Interviewer: The binder covers a patch of helices and loops, rich in charged and polar side chains, on an ArsR/SmtB family transcription factor from Oceanospirillales.

The target sequence is: MTENQLQSDTPTFGTEAARLFRCLGDSTRLSLMLLIQEQGELCVCELTEALQLSQPKISRHLAQLRQCGLVEDRRQGQWVFYRLPDSLPGWMGRVLAATAAGQARMIEPAIQRLEVMQNRPERCC

The starting nanobody is: QVQLVESGGGSVQAGGSLRLSCAASGSTSIIKTYGWFRQAPGKEREGVAALLVLTGATYYANSVKGRFTVSLDNAKNTVYLQMNSLKPEDTALYYCAASKDYGLRRFLKGNVNYWGQGTQVTVSA

A model of the two together, with the target as the first chain:
């Protein structure tokens, strides 16, 4: 069998999955993902208001999520909106959906703050 | 243009089950959220269930949580509402709805772009 010639180091299954879970293994980044999934897309000012965290902290976490491929940005005028990428792997989408179902209370205060927030950017398309 | 056509409504005794179907046609690739609304006689139309196309995440009105399940067959562009343990207060005209926007909670509050014509569900005591 040709397999015997390749057995010195067998690649570990799930290396990409472990990387994605490490990216989600932070309460702020997980909250960002759940909020973006729930709301569709959000800018940094909205996320700062929702999570009551500083803009530099929110921006750092968004950069990490983008680097992991878990969010993408869309520019419209002066605003940058963050959303789930259309290329999101199906299994990761299911993980996020299950997390939202089981952990809905995690983001409920943030959603309430967004619902009363003034001066939210307009969305076209 | 997106067109939504409901089917599966009817009469059932309390405790029974029905499954509603909604066939979506036209430019369905622009749809991000599907779901269901209902309007009982003399009442305002209310959101029942919502589903994000991208992730499969769902959200339900409290009055139907645990009894109703929304699902999507992407291959058929068909949205379903499985209604179990039906009660007389579930009697209503049920509408399929679709939105070009993400945002499950906003959807249930009426952020909808396309409506079906409705299918009647009657639950007798």
């Amino acid at each position: 069998m040709t397999e015997n010639q390749l057995q010195s180091d067998t690649p570990t299954f799930g290396t990409e999955a472990a990387r994605l879970f490490r990216c989600l293994g932070d309460s702020t980044r997980l909250s960002l993902m759940l909020l973006i999934q729930e709301q569709g897309e959000l800018c940094v000012c909205e996320l700062t208001e929702a999570l009551q965290l500083s803009q530099p902290k929110i921006s750092r976490h968004l950069a990490q999520l983008r680097q992991c491929g878990l969010v993408e940005d869309r520019r419209q005028g002066q605003w940058v909106f963050y959303r789930l990428p259309d290329s999101l792997p199906g299994w990761m989408g299911r993980v996020l959906a299950a997390t939202a179902a089981g952990q809905a209370r995690m983001i409920e205060p943030a959603i309430q703050r967004l619902e009363v927030m003034q001066n939210r950017p307009e969305r076209c398309c | 243009q997106v067109q939504l056509v409901e089917s599966g409504g009817g009469s059932v005794q309390a405790g029974g089950s029905l499954r509603l179907s909604c066939a979506a046609s036209g430019s369905t690739s622009i749809i991000k959220t599907y779901g269901w609304f209902r309007q009982a006689p003399g009442k305002e139309r209310e959101g029942v269930a919502a589903l994000l196309v991208l992730t499969g995440a769902t959200y339900y009105a409290n009055s139907v949580k645990g009894r109703f399940t929304v699902s999507l067959d992407n291959a058929k562009n068909t949205v379903y509402l499985q209604m179990n343990s039906l009660k007389p207060e579930d009697t209503a005209l049920y509408y399929c709805a679709a939105s070009k926007d993400y945002g499950l909670r906003r959807f249930l509050k009426g952020n909808v772009n396309y409506w079906g014509q409705g299918t009647q569900v009657t639950v007798s005591a």

Numbering runs sequentially along each chain, with no antibody scheme. How do they meet?

Designer: The binder's CDR2 loop lies against target Q37, L84, D86, G93 and A97, while CDR3 reaches G40, I111 and the acidic E38, E108 and E115. All structures and binding effects here are computed rather than measured, so they may be mistaken.

Interviewer: The first candidate is T55L. Binder T55 hydrogen-bonds to target Q37 and rests against G93. Does the edit leave affinity intact?

Designer: No, predicted affinity drops, and no reliable pose emerges. Leucine is larger and has no hydroxyl, so it probably loses both the fit and the hydrogen bond.

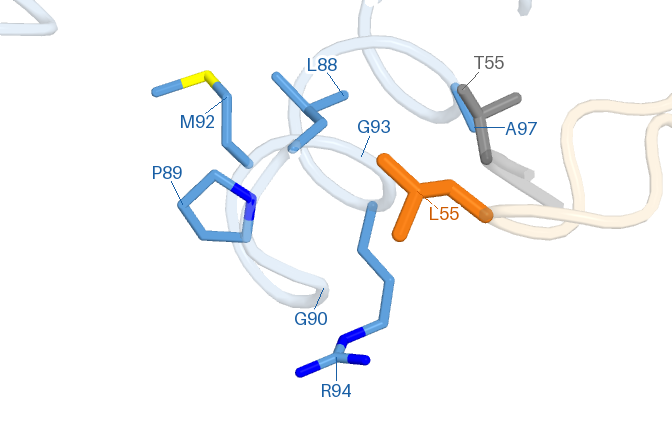
T55L is overlaid on the earlier pose near target G93 and A97, with the old side chain gray, the new one orange and target residues blue. Throughout, dashed lines are the polar contacts of just the one model drawn; some don't hold up in repeat predictions, and the text doesn't count them.

Interviewer: Evaluate L52N, G56Y and Y102V: better, worse or equivalent? Binder L52 contacts target Q37, G56 grazes A97, and Y102 lies against G40.

Designer: A worse binder in the prediction, with uncertain placement. A bulky ring replacing glycine could strain CDR2, but the edits can't be separated.

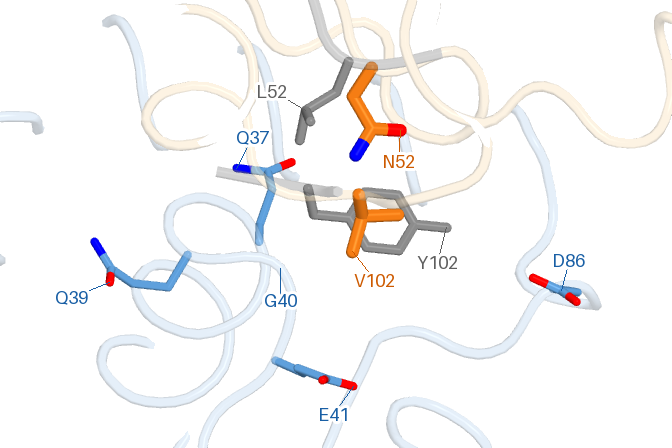
Y102V and L52N are shown with target Q37, G40 and D86.

Interviewer: T55L now comes with R106N, at a binder arginine that brushes target Q39. Which way does binding move?

Designer: Downward: modelled binding deteriorates, without a dependable pose. T55L is unfavorable alone, so this says little about R106N.

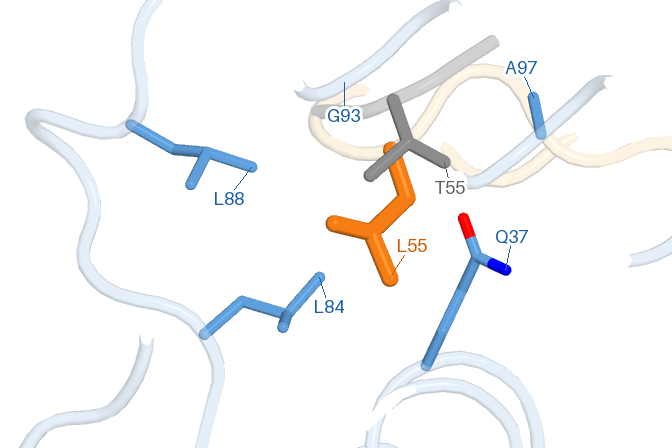
T55L is overlaid on the earlier pose beside target Q37 and G93.

Interviewer: Next are K100E, Y102T and N113D in CDR3. Only Y102 has a steady contact, with target G40. Does affinity hold?

Designer: Predicted affinity actually rises greatly, and this becomes the running best. Binder T102 only skims target Q37 and G40, while E100 and D113 make no lasting contact. Elsewhere, binder K32 gains a salt bridge to target D86, and L52 loosens against Q37. Removing the ring may give K32 access to D86, though no edit is isolated here.

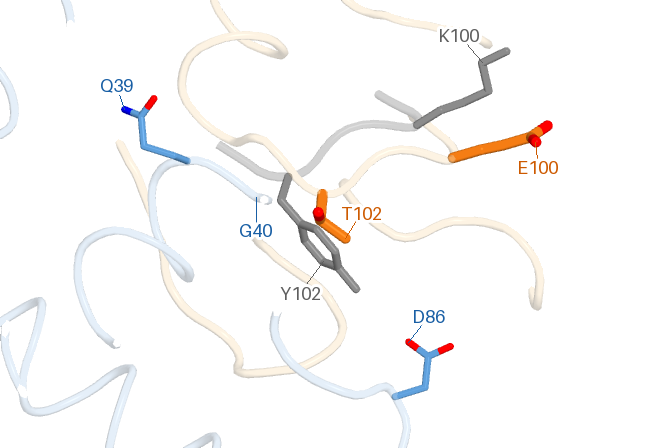
Y102T and K100E are shown with target Q39, G40 and D86.

Interviewer: How do you rate L52T, A57D and G103Y? Binder L52 now grazes target Q37 and L84, A57 sits against Q37 and A97, and G103 skirts E38 through G40.

Designer: Far worse by prediction, with no trustworthy pose. Aspartate may be costly to bury against A97, and tyrosine may crowd a spot where glycine lets the loop approach closely.

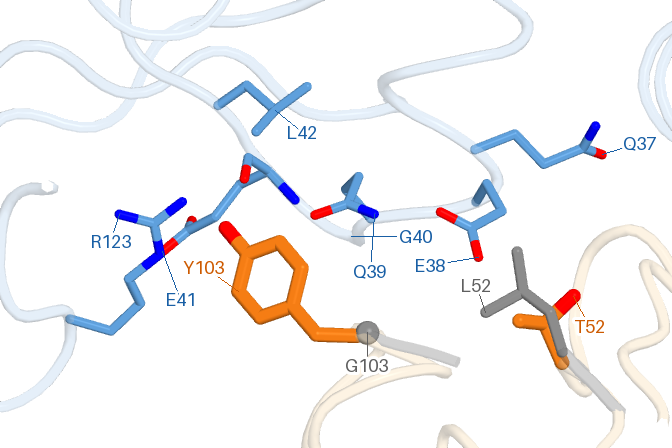
G103Y and L52T are overlaid on the earlier pose near target Q37 through G40.

Interviewer: What direction for L52P with Y59F? Both binder residues touch lightly, L52 at target Q37 and L84, and Y59 at E38.

Designer: Steeply downward for expected binding, and the pose is unresolved. Such light contacts explain little. Proline might distort the backbone leading into CDR2, though the lost tyrosine hydroxyl could also matter.

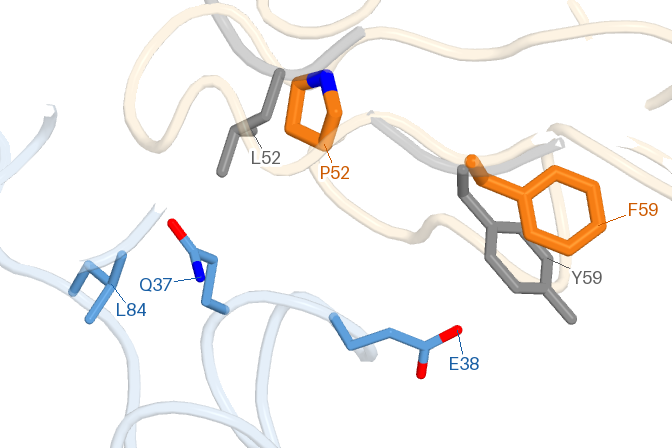
L52P and Y59F are overlaid on the earlier pose with target Q37, E38 and L84.

Interviewer: Does affinity survive L54K and R105K? Binder L54 nestles against target L84 and D86, and R105 forms salt bridges with E38 and E115.

Designer: No, computed affinity falls sharply, with no convincing placement. Lysine at 54 puts a charge beside a nonpolar leucine. At 105 it keeps the charge but lacks arginine's broad guanidinium group, which suits bridging between carboxylates. Either could be responsible.

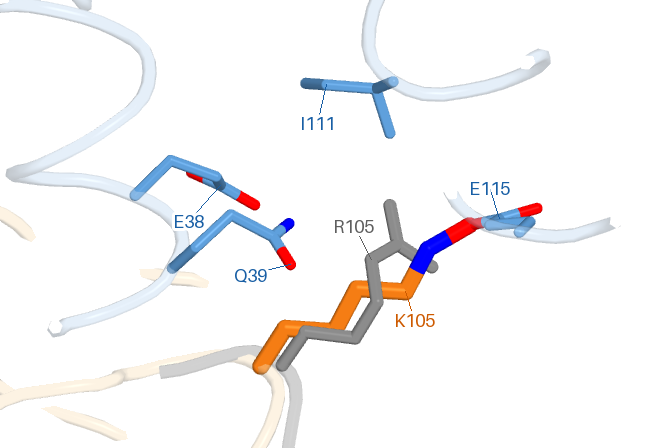
R105K is shown with target E38, I111 and E115.

Interviewer: Assess T55F, G103H and R105N. These replace the binder's hydrogen-bond partner for target Q37, its glycine beside G40, and its bridge to E38 and E115.

Designer: A much worse binder, as modelled, and its position is unclear. Rings enter places held by small residues, while asparagine cannot form salt bridges. The harm may be shared.

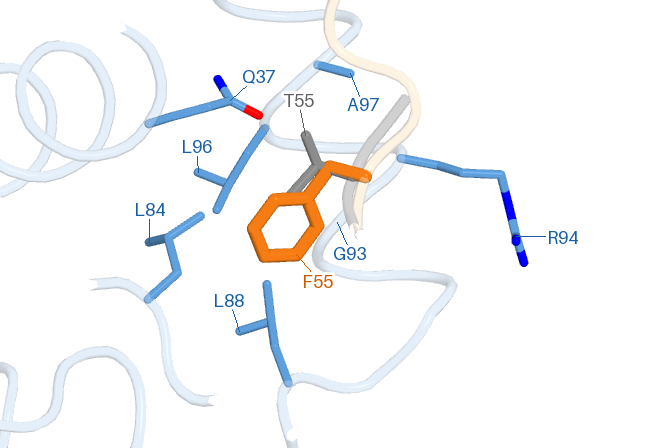
T55F is overlaid on the earlier pose among target Q37, L88, G93 and A97.

Interviewer: E100K restores the binder's original lysine, replacing a glutamate with no steady target contact. Any shift in binding?

Designer: Upward: predicted binding improves, making this the running best. Lysine finds no stable partner either, so contacts don't explain it. Positive charge may suit this acidic patch from a distance. The earlier gain therefore probably came from Y102T, N113D or both, and those stay.

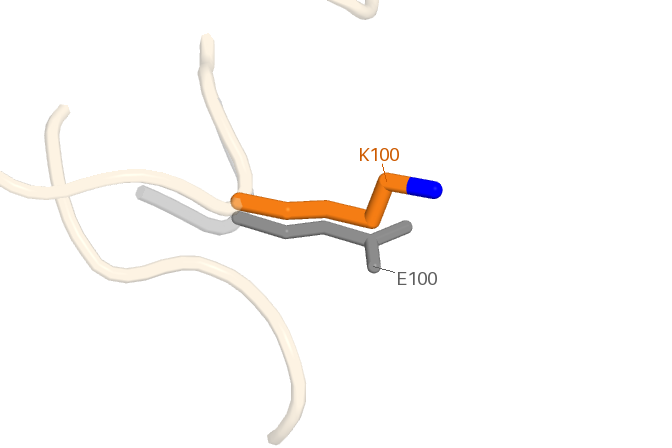
E100K is shown with no target residue close enough to draw.

Interviewer: Is affinity preserved with L54N, L104S and K109G? Binder L54 contacts target L84 and D86, L104 hydrogen-bonds to E38 backbone to backbone, and K109 forms a salt bridge with E115.

Designer: No, expected affinity drops a long way, and no firm pose appears. Serine could in principle keep the backbone bond, but replacing the leucines removes nonpolar bulk that may support the interface or the loops. No single edit can be blamed.

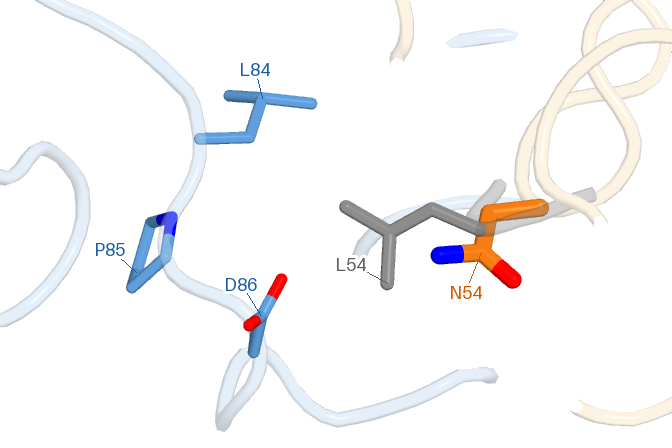
L54N is shown beside target L84, P85 and D86.

Interviewer: Your verdict on A57L, Y59H and T102Y? Binder A57 meets target Q37 and A97, Y59 brushes E38, and T102 grazes G40 and E41.

Designer: Predicted to be far worse. L57 and H59 keep their predecessors' partners, and Y102 lies against target G40 and hydrogen-bonds to D86. However, binder L54 loses its contact with D86. The added bulk may displace CDR2, so a new hydrogen bond need not mean a better interface.

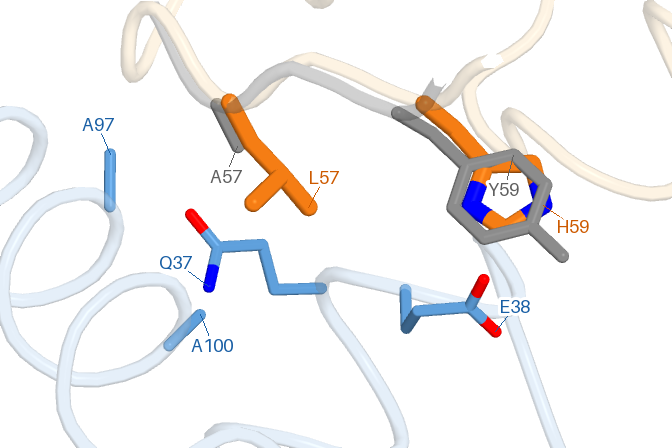
A57L and Y59H are shown with target Q37, E38 and A97.

Interviewer: Where does binding go with G103P and L104E? Binder G103 runs alongside target E38 through G40, and L104 makes the backbone bond to E38.

Designer: Far downward in the prediction, with no settled pose. Proline may bend the loop out of register for that bond, and glutamate brings negative charge near E38.

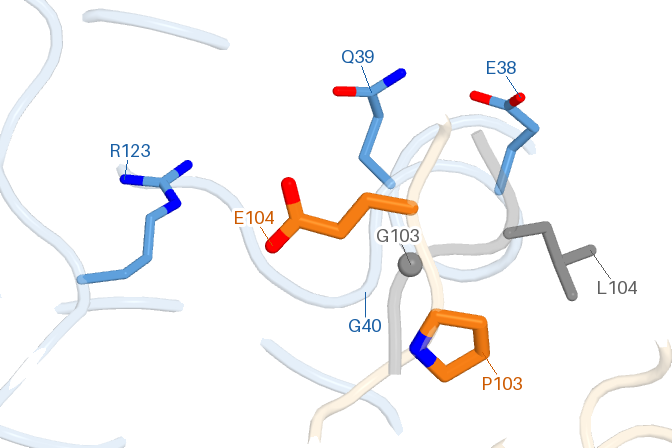
G103P and L104E are overlaid on the earlier pose near target E38, Q39 and G40.

Interviewer: Do L52V, Y59I and R105E maintain affinity? Binder L52 and Y59 lightly touch target Q37 and E38 respectively, while R105 bridges E38 and E115.

Designer: No, modelled affinity falls heavily, and placement is unreliable. Charge reversal is my main suspect, since E105 would face the target's glutamates, but it isn't tested alone.

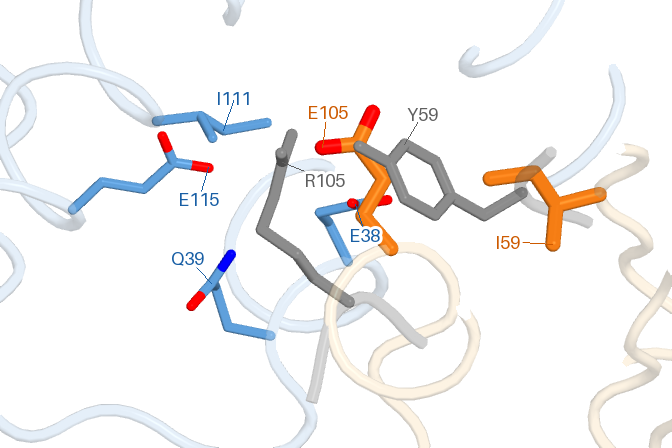
R105E and Y59I are shown with target E38, I111 and E115.

Interviewer: Judge L52I with T55V. Binder L52 skims target Q37, and T55 hydrogen-bonds to it.

Designer: Much worse, by computation, without a credible pose. Valine has nearly threonine's shape but no hydroxyl, which suggests the hydrogen bond matters beyond size alone. L52I may contribute too.

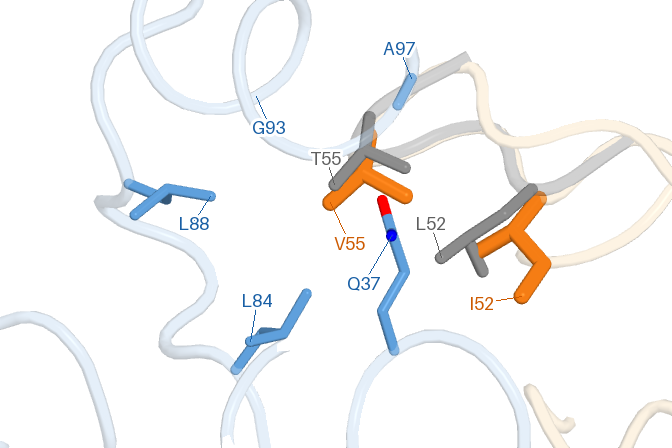
T55V and L52I are overlaid on the earlier pose near target Q37 and G93.

Interviewer: Which direction for T102R and K109G? Binder T102 just reaches target G40 and E41, and K109 pairs with E115.

Designer: Strongly upward for predicted binding, and both edits join the running best. Binder R102 lies against target G40, hydrogen-bonds to the L84 backbone and forms a salt bridge with D86, despite the like charge of R83 nearby. Binder K32 gives up its D86 bridge, G109 has no steady contact, and R105 gains a backbone hydrogen bond to E38. Arginine's reach and charge plausibly drive the gain, though glycine might also help the loop settle.

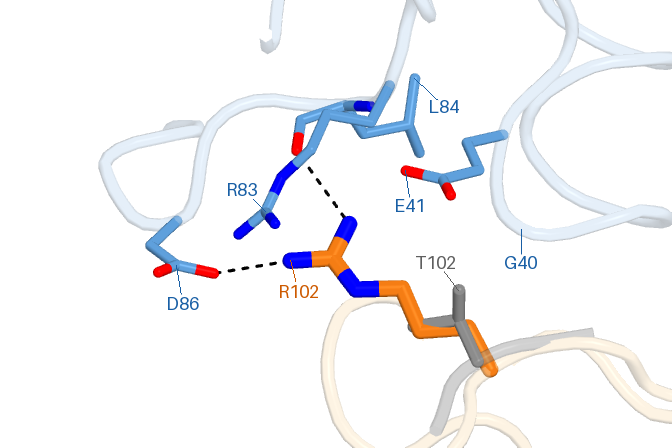
T102R is shown with target G40, R83, L84 and D86.

Interviewer: Does T55R leave affinity intact? Binder T55 still hydrogen-bonds to target Q37 and sits against G93.

Designer: No, expected affinity drops steeply, with no well-defined pose. Arginine can donate hydrogen bonds, but is probably too long for this spot. Every replacement tried here sacrifices the small hydroxyl-bearing side chain.

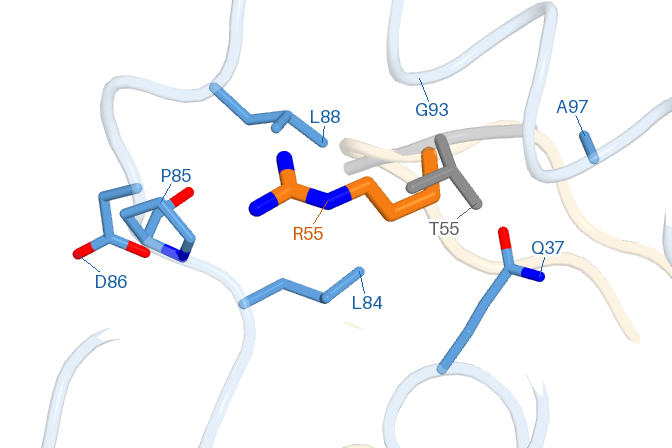
T55R is overlaid on the earlier pose near target Q37, D86 and G93.

Interviewer: Evaluate A57W, R102W and R105N. Binder A57 lies against target Q37 and A97, R102 engages G40, L84 and D86, and R105 holds E38, I111 and E115.

Designer: A far worse binder in the prediction, with its placement in doubt. The arginines' salt bridges become impossible, and tryptophan may overfill alanine's space. Their separate costs are unknown.

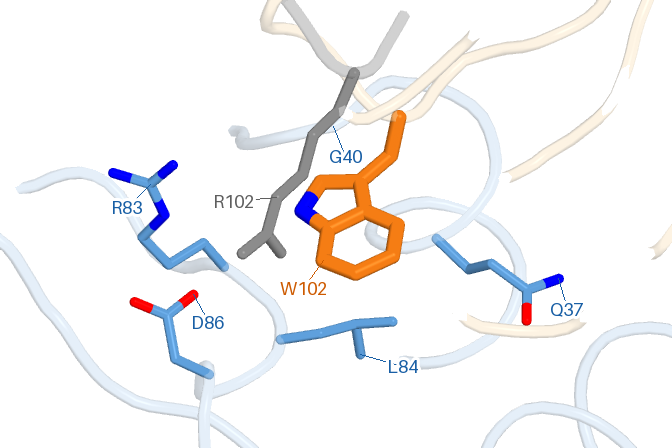
R102W is shown with target G40, R83, L84 and D86.

Interviewer: Which design is best overall?

Designer: The candidate from T102R and K109G, which differs from the start by Y102R, K109G and N113D. It is predicted to bind far better than the start, and its modelled interface is confident.

Its sequence is: QVQLVESGGGSVQAGGSLRLSCAASGSTSIIKTYGWFRQAPGKEREGVAALLVLTGATYYANSVKGRFTVSLDNAKNTVYLQMNSLKPEDTALYYCAASKDRGLRRFLGGNVDYWGQGTQVTVSA

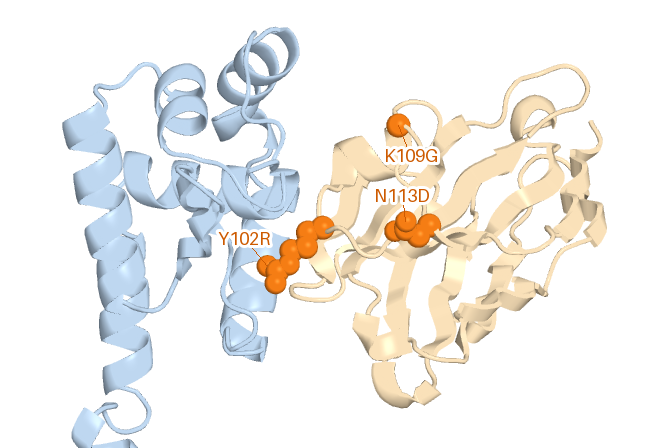
The final complex shows the target in pale blue, the binder in pale orange and side chains differing from the start as orange spheres.

Interviewer: What does this target want from a binder?

Designer: The predictions favor a compact CDR2 and a positively charged CDR3. In CDR2, that means threonine at 55 to hydrogen-bond with target Q37, a small alanine at 57 against A97, and leucine at 54 against L84 and D86.

In CDR3, they favor arginine at 102 for target D86 and the L84 backbone, and at 105 for E38 and E115. Binder L104 supplies a backbone bond to E38, probably helped by flexible G103. Binder R106 hydrogen-bonds to the Q39 backbone, though it sits near the like charges of target R120 and R123. Lysine is preferred over glutamate at 100, while the salt bridge from 109 appears dispensable.

They disfavor replacing T55, adding bulk at 57 or 103, putting proline in these loops, and placing acidic side chains opposite the target's glutamates. Apart from the evidence at 55 and 100, these preferences rest on combined edits and are less certain.